# Minibinder mutations against a protein probably involved in Fe2+ transport

The target is a protein probably involved in Fe2+ transport, or one domain of it.

Target sequence: MNKPLFLSKIKEGEEVEIVTINAGAQTTKRLADLGLTSGTKIKVLRKAISGPLEIRIRGSRLALGRGLANKITVKRYLVCATPN

Starting binder: SEESEDDKKIFSLTLKYLLKYVKSKKQQDEILKILKRMLRKEEKGVIKSFVFTVKGNDVKILITKKDGKKLELKLFFDPKDDDNFVLSMREIQ

Backbone model:
């Protein structure tokens, strides 16, 4: 069966797709204004040992606090199914 | 080739904001470090002007470069938990 996968557990270099954002309504709207919504594909660029995650969304860089990353669920997708 | 006075002003204003609104010194330092890295990687060229806006727990910095390109930085966090923060930088226009 399926269990939620949190953005905070994703390793550097991995690409995932946002499923849910379980932050408050205000934070969710602010993230949406930055392009972070359900269905968005992202890449984790850096992950500090006990600190924030840095991600890329197309042409933007975002750094997310670890607490916020724990409130975002993601899914992995096939990245090598289409060569060149 | 020059470290812009505007870069120093942006950094100073951001630090002043962090000291007022972010409770954890560890978090303040981490946000500053990320801001420095983002500015060095994404900001190239000479700043013509910038607008630094604070509204509650939100910061927006609109940078206009002399070549006309614009960068937008945003910083926000949950007032109850500053571990719930976002800092972004993107080219706009």
């Amino acid at each position: 069966m399926n269990k939620p996968l949190f953005l905070s557990k994703i390793k550097e270099g991995e690409e995932v797709e946002i499923v849910t954002i379980n932050a408050g309504a205000q934070t969710t709207k602010r993230l949406a204004d930055l392009g972070l919504t359900s269905g968005t594909k992202i890449k984790v660029l850096r992950k500090a040992i006990s600190g924030p995650l840095e991600i890329r969304i197309r042409g933007s860089r975002l750094a997310l606090g670890r607490g916020l990353a724990n409130k975002i669920t993601v899914k992995r997708y096939l990245v090598c199914a289409t060569p060149n | 080739s020059e470290e812009s006075e505007d870069d120093k002003k942006i950094f100073s204003l951001t630090l002043k904001y962090l000291l007022k609104y972010v409770k954890s010194k560890k978090q303040q330092d981490e946000i500053l470090k990320i801001l420095k890295r983002m500015l060095r990687k994404e900001e190239k060229g000479v700043i013509k002007s910038f607008v630094f806006t604070v509204k509650g727990n939100d910061v927006k910095i609109l940078i206009t470069k002399k070549d006309g390109k614009k960068l937008e930085l945003k910083l926000f966090f949950d007032p109850k938990d500053d571990d719930n923060f976002v800092l972004s930088m993107r080219e706009i226009q």

All structures and binding outcomes described here are computational predictions, not measurements.

## F76A and L87M

F76A with L87M makes predicted binding much weaker. The binder's strand residue Phe76 covers Arg30, Leu31 and Leu34 on a target helix, whereas alanine reaches only Arg30. Met87 keeps the backbone hydrogen bond to target Ala63 and adds side-chain contact there. Uncovering the leucines is the likelier cost, and the starting binder remains the working design.

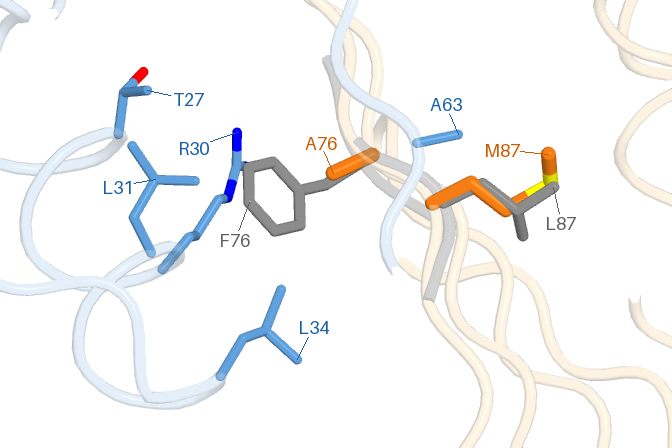
F76A and L87M near target Arg30, Leu31, Leu34 and Ala63, with old side chains gray, new ones orange and target residues blue. Here and below, any dashes link polar atoms that lie close in one sampled model; the description keeps to bonds found in a majority of the models.

## F76V and R90N

The design carrying F76V and R90N is predicted to bind far more weakly than the working design. It has no reliable modelled placement. Binder Arg90 only grazes target Gly59 and Ser60, so suspicion falls on valine, which is hydrophobic but much shorter than Phe76.

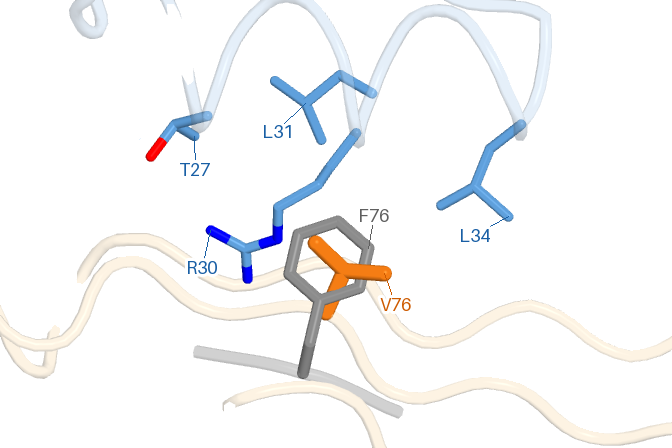
F76V with target Thr27, Arg30, Leu31 and Leu34.

## M38R and K41R

M38R with K41R is a predicted regression from the working design. In the binder's second helix, Met38 touches target Arg61 and Leu62. Arg38 loses the leucine and brings positive charge near Arg61, while Arg41 preserves an existing like-charge pairing with it. Repulsion and reduced hydrophobic contact plausibly both contribute.

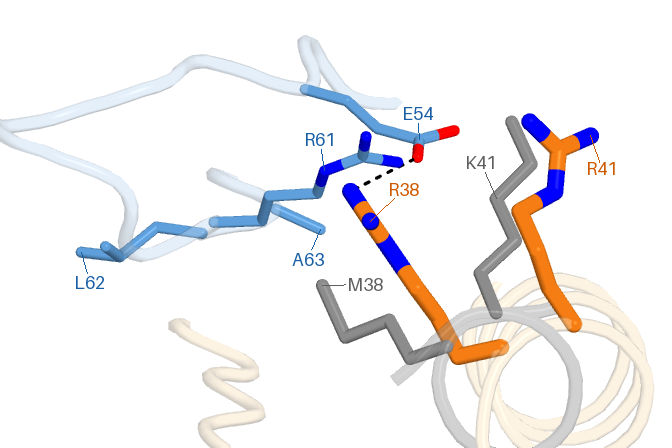
M38R and K41R with target Glu54, Arg61, Leu62 and Ala63.

## Q27H and V86A

With Q27H and V86A, predicted affinity improves over the working design. Binder loop position 27 makes no consistent target contact with either residue. On the fourth strand, Val86 presses against target Leu31, Leu62 and Leu64, whereas Ala86 only brushes this patch. A smaller side chain may let the strand settle more comfortably, although its effect is not isolated. Both mutations are carried forward.

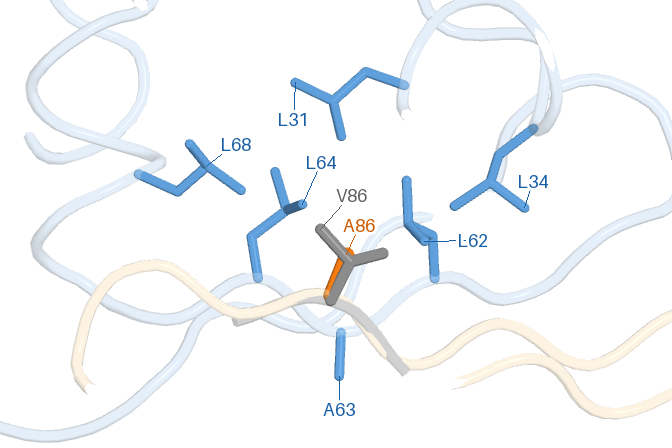
V86A with target Leu31, Leu34, Leu62, Leu64 and Leu68.

## R37I and S88R

R37I with S88R makes predicted binding stronger. Binder Ser88 touches only target Leu34. Arginine extends along Leu34, Ser60 and Leu62 and hydrogen-bonds to the backbone of Asp33 and Leu34, using both its aliphatic stem and its polar tip.

R37I gives up a salt bridge to target Glu54 but removes a like charge near target Arg46. Elsewhere, binder Glu3 gains salt bridges to target Arg56 and Arg61. Either mutation could drive the gain, and both enter the working design.

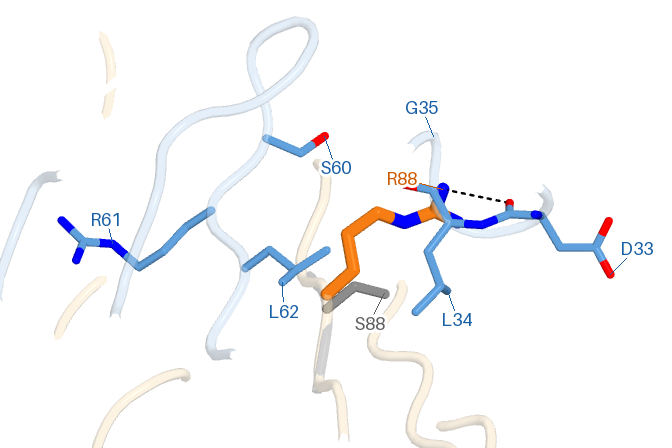
S88R with target Asp33, Leu34, Ser60 and Leu62.

## F11Y and F76R

With F11Y and F76R, the binder is expected to bind far more weakly than the working design. Its position on the target becomes uncertain. Phe11, in the binder's first helix, lies against target Glu54, Arg61, Leu62 and Ala63, where an added hydroxyl may fit poorly. Arg76 would put a positive charge among the target's leucines and beside its Arg30.

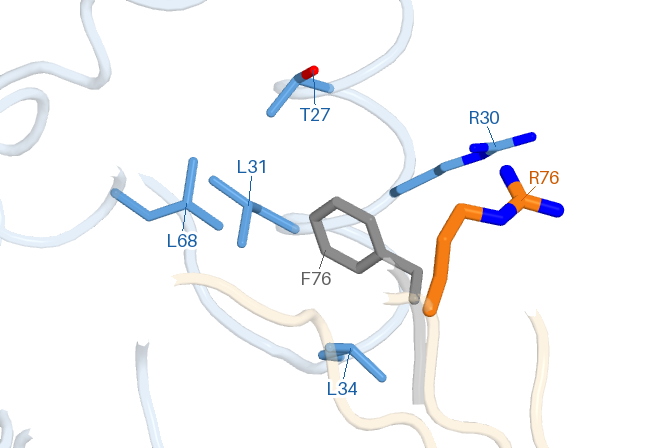
F76R laid onto the earlier design's pose, with target Arg30, Leu31, Leu34 and Leu68.

## F11Y, N84H and R88N

Together, F11Y, N84H and R88N are a large predicted regression. No dependable complex emerges. Binder Asn84 hydrogen-bonds to target Lys71 and the Leu68 backbone, a geometry histidine may not reproduce, and Asn88 is probably too short to replace arginine. The recurring Tyr11 is also suspect.

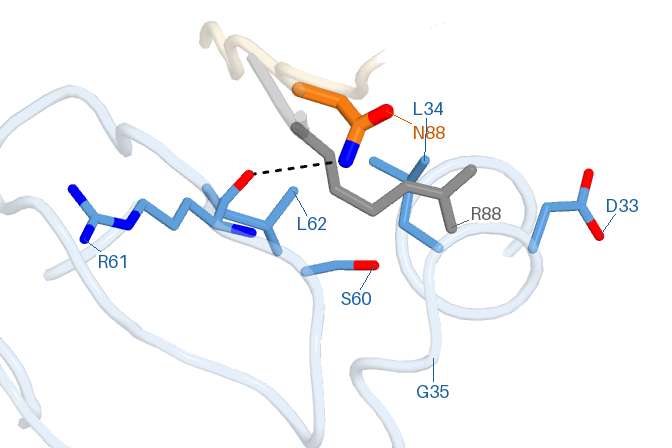
R88N with target Asp33, Leu34, Ser60 and Leu62.

## F77Y, A86I and R90I

Predicted affinity falls sharply with F77Y, A86I and R90I. Binder position 77 remains without steady contact, and position 90 still only skims target Ser60. Ile86 engages target Leu31, Leu64 and Leu68, but the binder shifts and its Glu3 loses the salt bridges. Extra bulk at 86 may displace the interface.

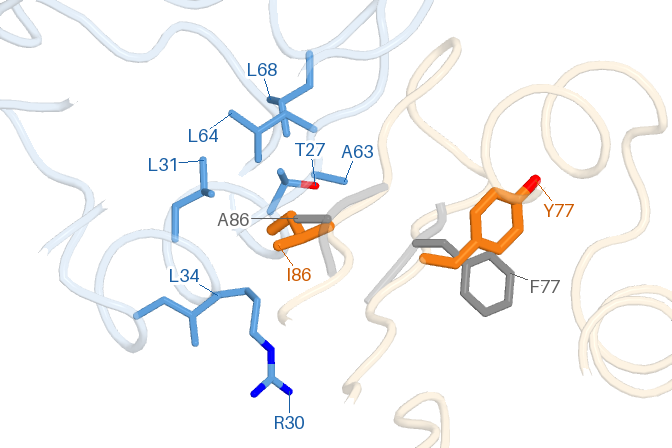
A86I and F77Y with target Leu31, Leu34, Leu64 and Leu68.

## E3K and R88E

E3K with R88E makes predicted binding much weaker. The binder cannot be placed with confidence after these charge reversals. Lys3 would face target Arg56 and Arg61 with a like charge, and Glu88 cannot donate arginine's hydrogen bonds to the target backbone.

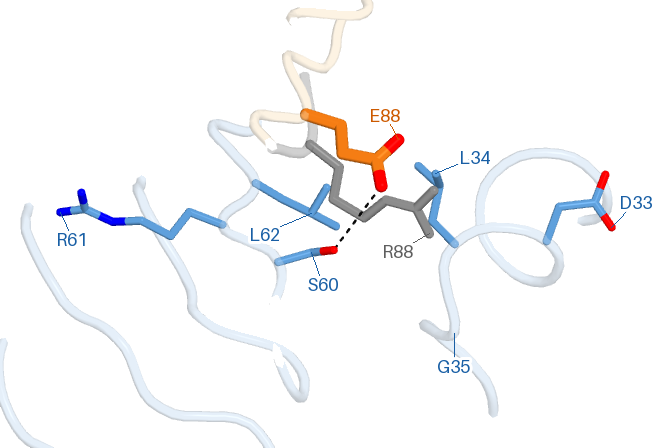
R88E with target Asp33, Leu34, Ser60 and Leu62.

## I34D, D58E and D83K

The design with I34D, D58E and D83K is predicted to bind more strongly than the working design. On the binder's second strand, Glu58 keeps the salt bridge to target Arg30 and, being longer than aspartate, also rests against that residue. Lys83 retains the backbone hydrogen bond to target Gly67, and binder position 34 has no stable contact before or after. The contacts offer only a partial explanation, and all three mutations are kept.

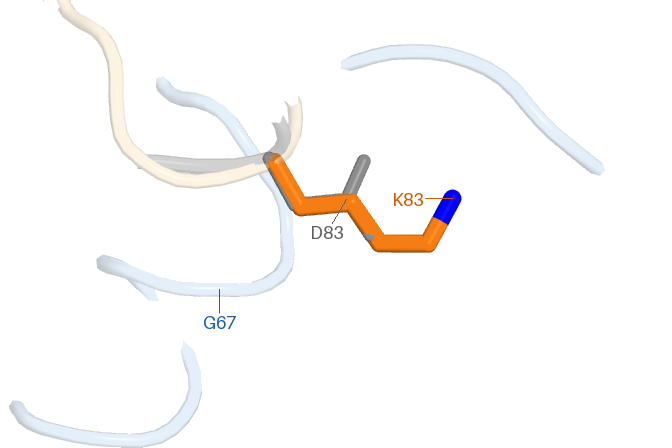
D83K with target Gly67.

## L15M and N84D

L15M with N84D is a large predicted regression from the working design. Binder Leu15, in the first helix, contacts target Pro52 and Ala63, but methionine holds neither. Binder Phe11 also loses target Leu62. Asp84 keeps asparagine's contacts and adds a salt bridge to target Lys71, which apparently cannot offset the loosened hydrophobic contact.

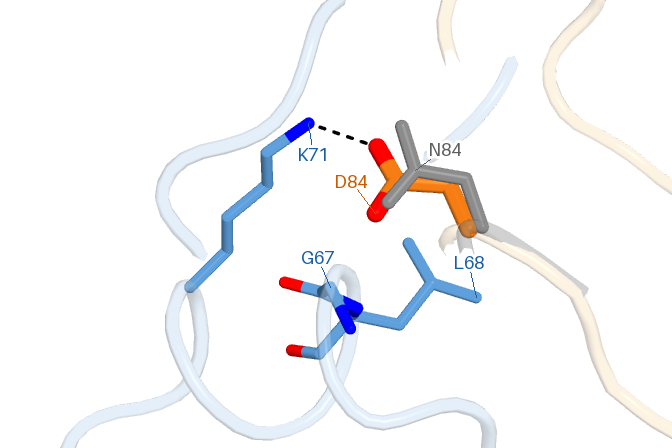
N84D with target Gly67, Leu68 and Lys71.

## K74V, F85H and R88W

With K74V, F85H and R88W, modelled affinity is greatly diminished. The binder sits differently on the target. Val74 loses lysine's contact with target Leu34, and His85 loses phenylalanine's contact with target Pro52 and its backbone bond to Gly65. Trp88 lies against the target's leucines but lacks arginine's bond to the Asp33 backbone. New hydrophobic contact seems a poor substitute for the original arrangement.

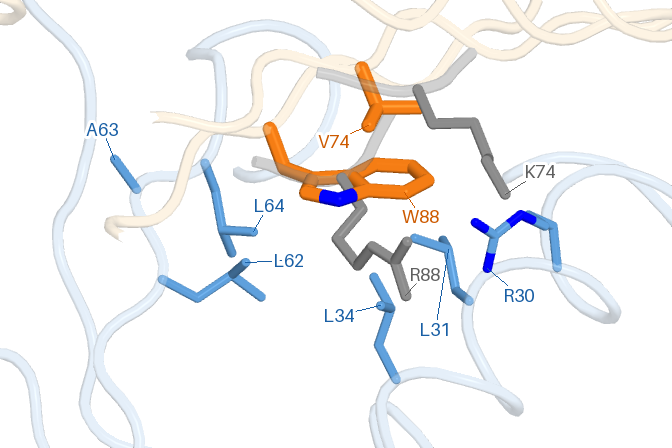
R88W and K74V, with the old binder laid onto the new pose, near target Arg30, Leu31, Leu34 and Leu62.

## E3D and R88M

E3D with R88M makes predicted binding weaker. Binder Asp3 preserves the salt bridges but no longer lies along target Arg61. Met88 retains contact with target Leu34, Ser60 and Leu62, yet cannot donate a hydrogen bond to Asp33. Binder Asn84 also loses its bond to target Leu68. Keeping the charge at 3 and a long side chain at 88 may limit the damage.

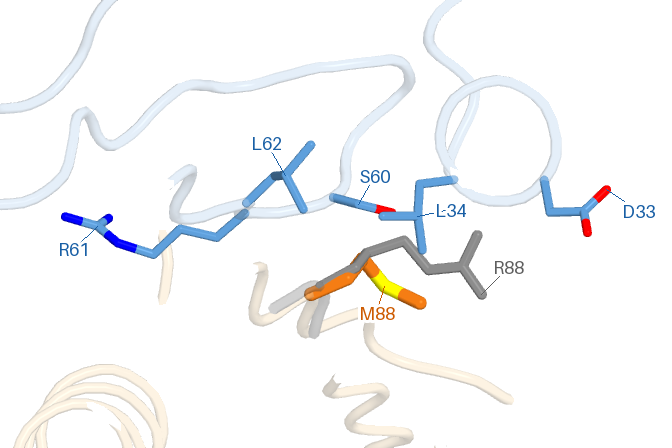
R88M with target Asp33, Leu34, Ser60 and Leu62.

## E3T, N84V and R88N

The binder bearing E3T, N84V and R88N is expected to bind far more weakly than the working design. Its docking is unresolved. Thr3 has no charge to pair with the target's arginines, Val84 has no side-chain hydrogen-bonding group, and Asn88 lacks arginine's reach. Any of these could contribute.

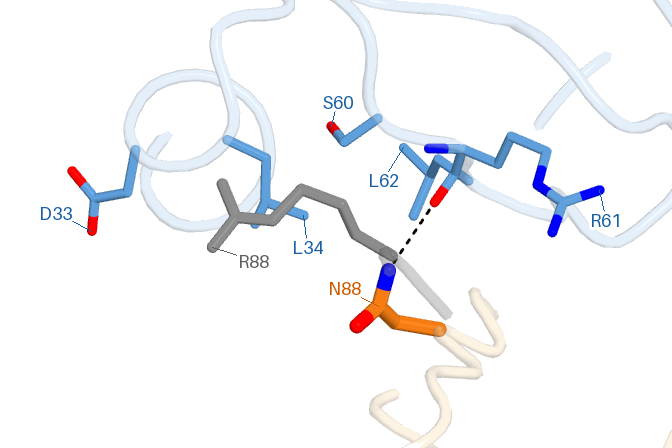
R88N with target Asp33, Leu34, Ser60 and Leu62.

## F85W and L87I

F85W with L87I is a large regression in predicted binding. Both binder positions keep their backbone bonds, and Trp85 extends its contact from target Pro52 and Gly65 to Ala63 and Leu64. Binder Asp34 gains a salt bridge to target Arg46, but binder Glu3 loses its own salt bridges. The larger ring or the beta-branched Ile87 may disturb how the binder sits.

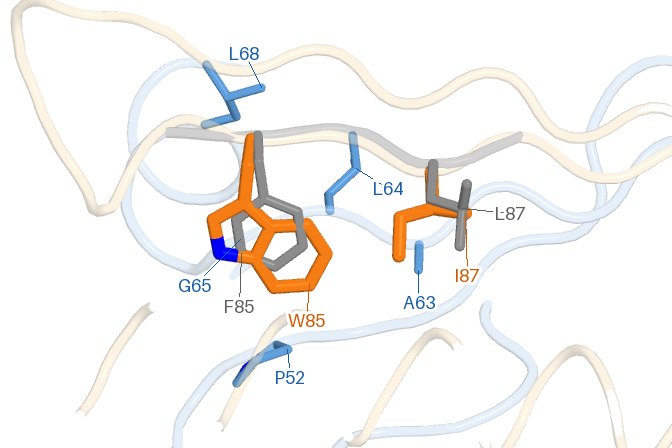
F85W and L87I with target Pro52, Ala63, Leu64 and Gly65.

## A86L and R90T

Predicted affinity drops steeply with A86L and R90T. Binder Leu86 reaches target Leu31, Leu34, Leu62 and Leu64, and Thr90 hydrogen-bonds to target Ser60. However, binder Phe76 loses Leu31 and Leu34, and binder Glu58 loses its salt bridge. Leucine appears to compete with Phe76 for the same surface.

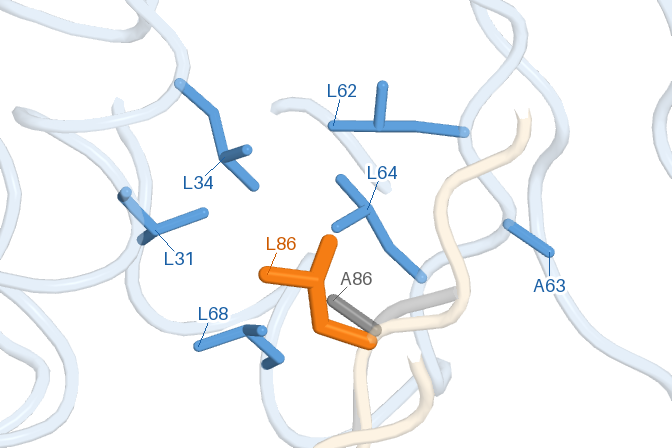
A86L with target Leu31, Leu34, Leu62 and Leu64.

## L15D, F76E and F85M

L15D, F76E and F85M together make predicted binding much weaker. No trustworthy binding mode is found. Binder Asp15 and Glu76 would bring charges onto largely hydrophobic target surfaces, probably at a desolvation cost, while Met85 removes the ring beside target Pro52.

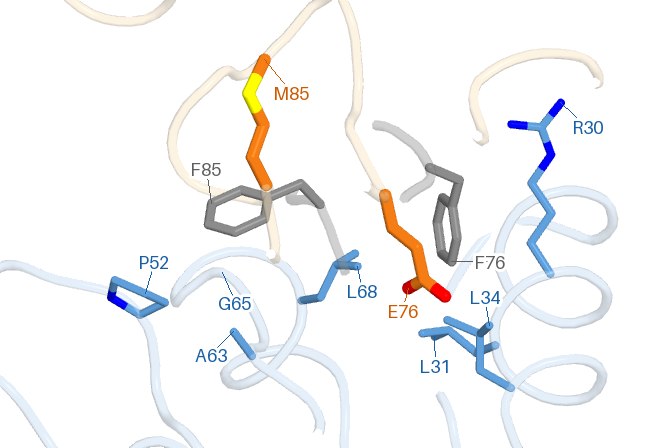
F85M and F76E laid onto the earlier design's pose, with target Leu31, Leu34, Pro52 and Gly65.

## F11S and F76L

The design with F11S and F76L is predicted to bind far more weakly than the working design. The complex is again poorly defined. Binder Ser11 is too small to cover the target strand around Leu62 and Ala63, and Leu76, though hydrophobic, lacks phenylalanine's broad face. Their separate costs are unknown.

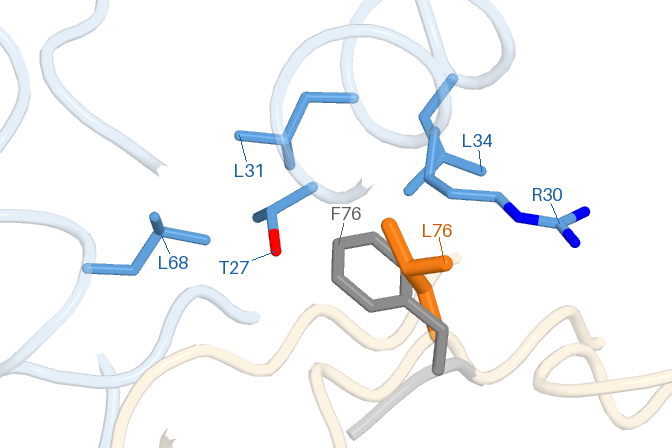
F76L with target Arg30, Leu31, Leu34 and Leu68.

## N57Y, E58D and A86L

N57Y, E58D and A86L amount to a large predicted regression. Binder Tyr57 loses asparagine's faint contact with target Arg30, and Asp58 keeps only the salt bridge to it. Leu86 again occupies target Leu31 and Leu34 while binder Phe76 loses them. This repetition with different accompanying mutations supports crowding at position 86.

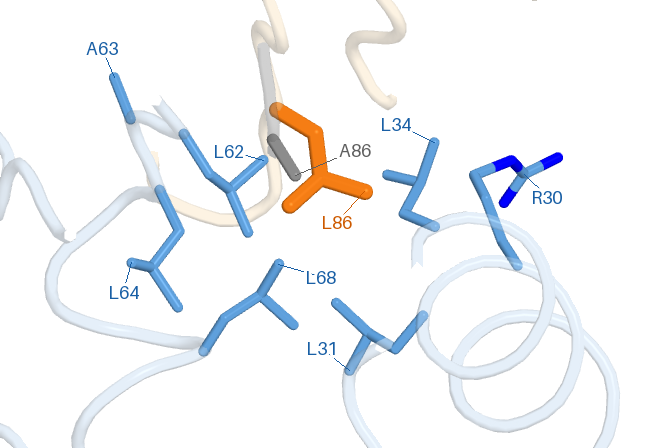
A86L with target Arg30, Leu31, Leu34, Leu64 and Leu68.

## The final design

The best design overall carries Q27H, I34D, R37I, D58E, D83K, V86A and S88R. It is predicted to bind far more strongly than the starting binder, with a confidently modelled interface.

Final sequence: SEESEDDKKIFSLTLKYLLKYVKSKKHQDEILKDLKIMLRKEEKGVIKSFVFTVKGNEVKILITKKDGKKLELKLFFDPKDDKNFALRMREIQ

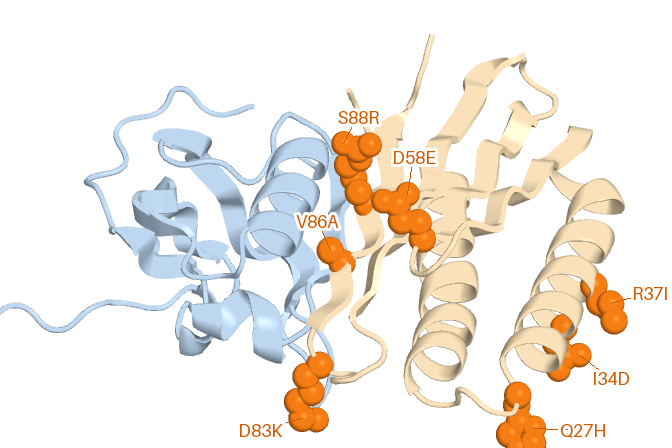
The whole final complex, with the target pale blue, the binder pale orange and side chains that differ from the start as orange spheres.

## What the predictions favor

The predictions favor a binder strand running along the target's edge, with backbone hydrogen bonds from binder positions 83, 85, 87 and 89 to target Gly67, Gly65, Ala63 and Arg61. Beside it, the target's leucine patch appears best served by Phe76 and a small Ala86. Binder Phe11, Leu15, Leu19 and Phe85 cover the surface from target Pro52 to Ala63.

Around these contacts, the favored binder has Glu3 facing target Arg56 and Arg61, Glu58 facing Arg30, and Asn84 bonding to the Leu68 backbone. Position 88 appears to need a long hydrogen-bond donor, and arginine fares best among the residues tried.

Every mutation comes with others, so single-position preferences remain inferences. The predictions argue against replacing Phe11, Phe76 or Phe85, enlarging position 86, placing charges on the hydrophobic patches, or adding positive charge near target Arg61. A side chain that gains contacts can still lower predicted affinity if established contacts are lost elsewhere.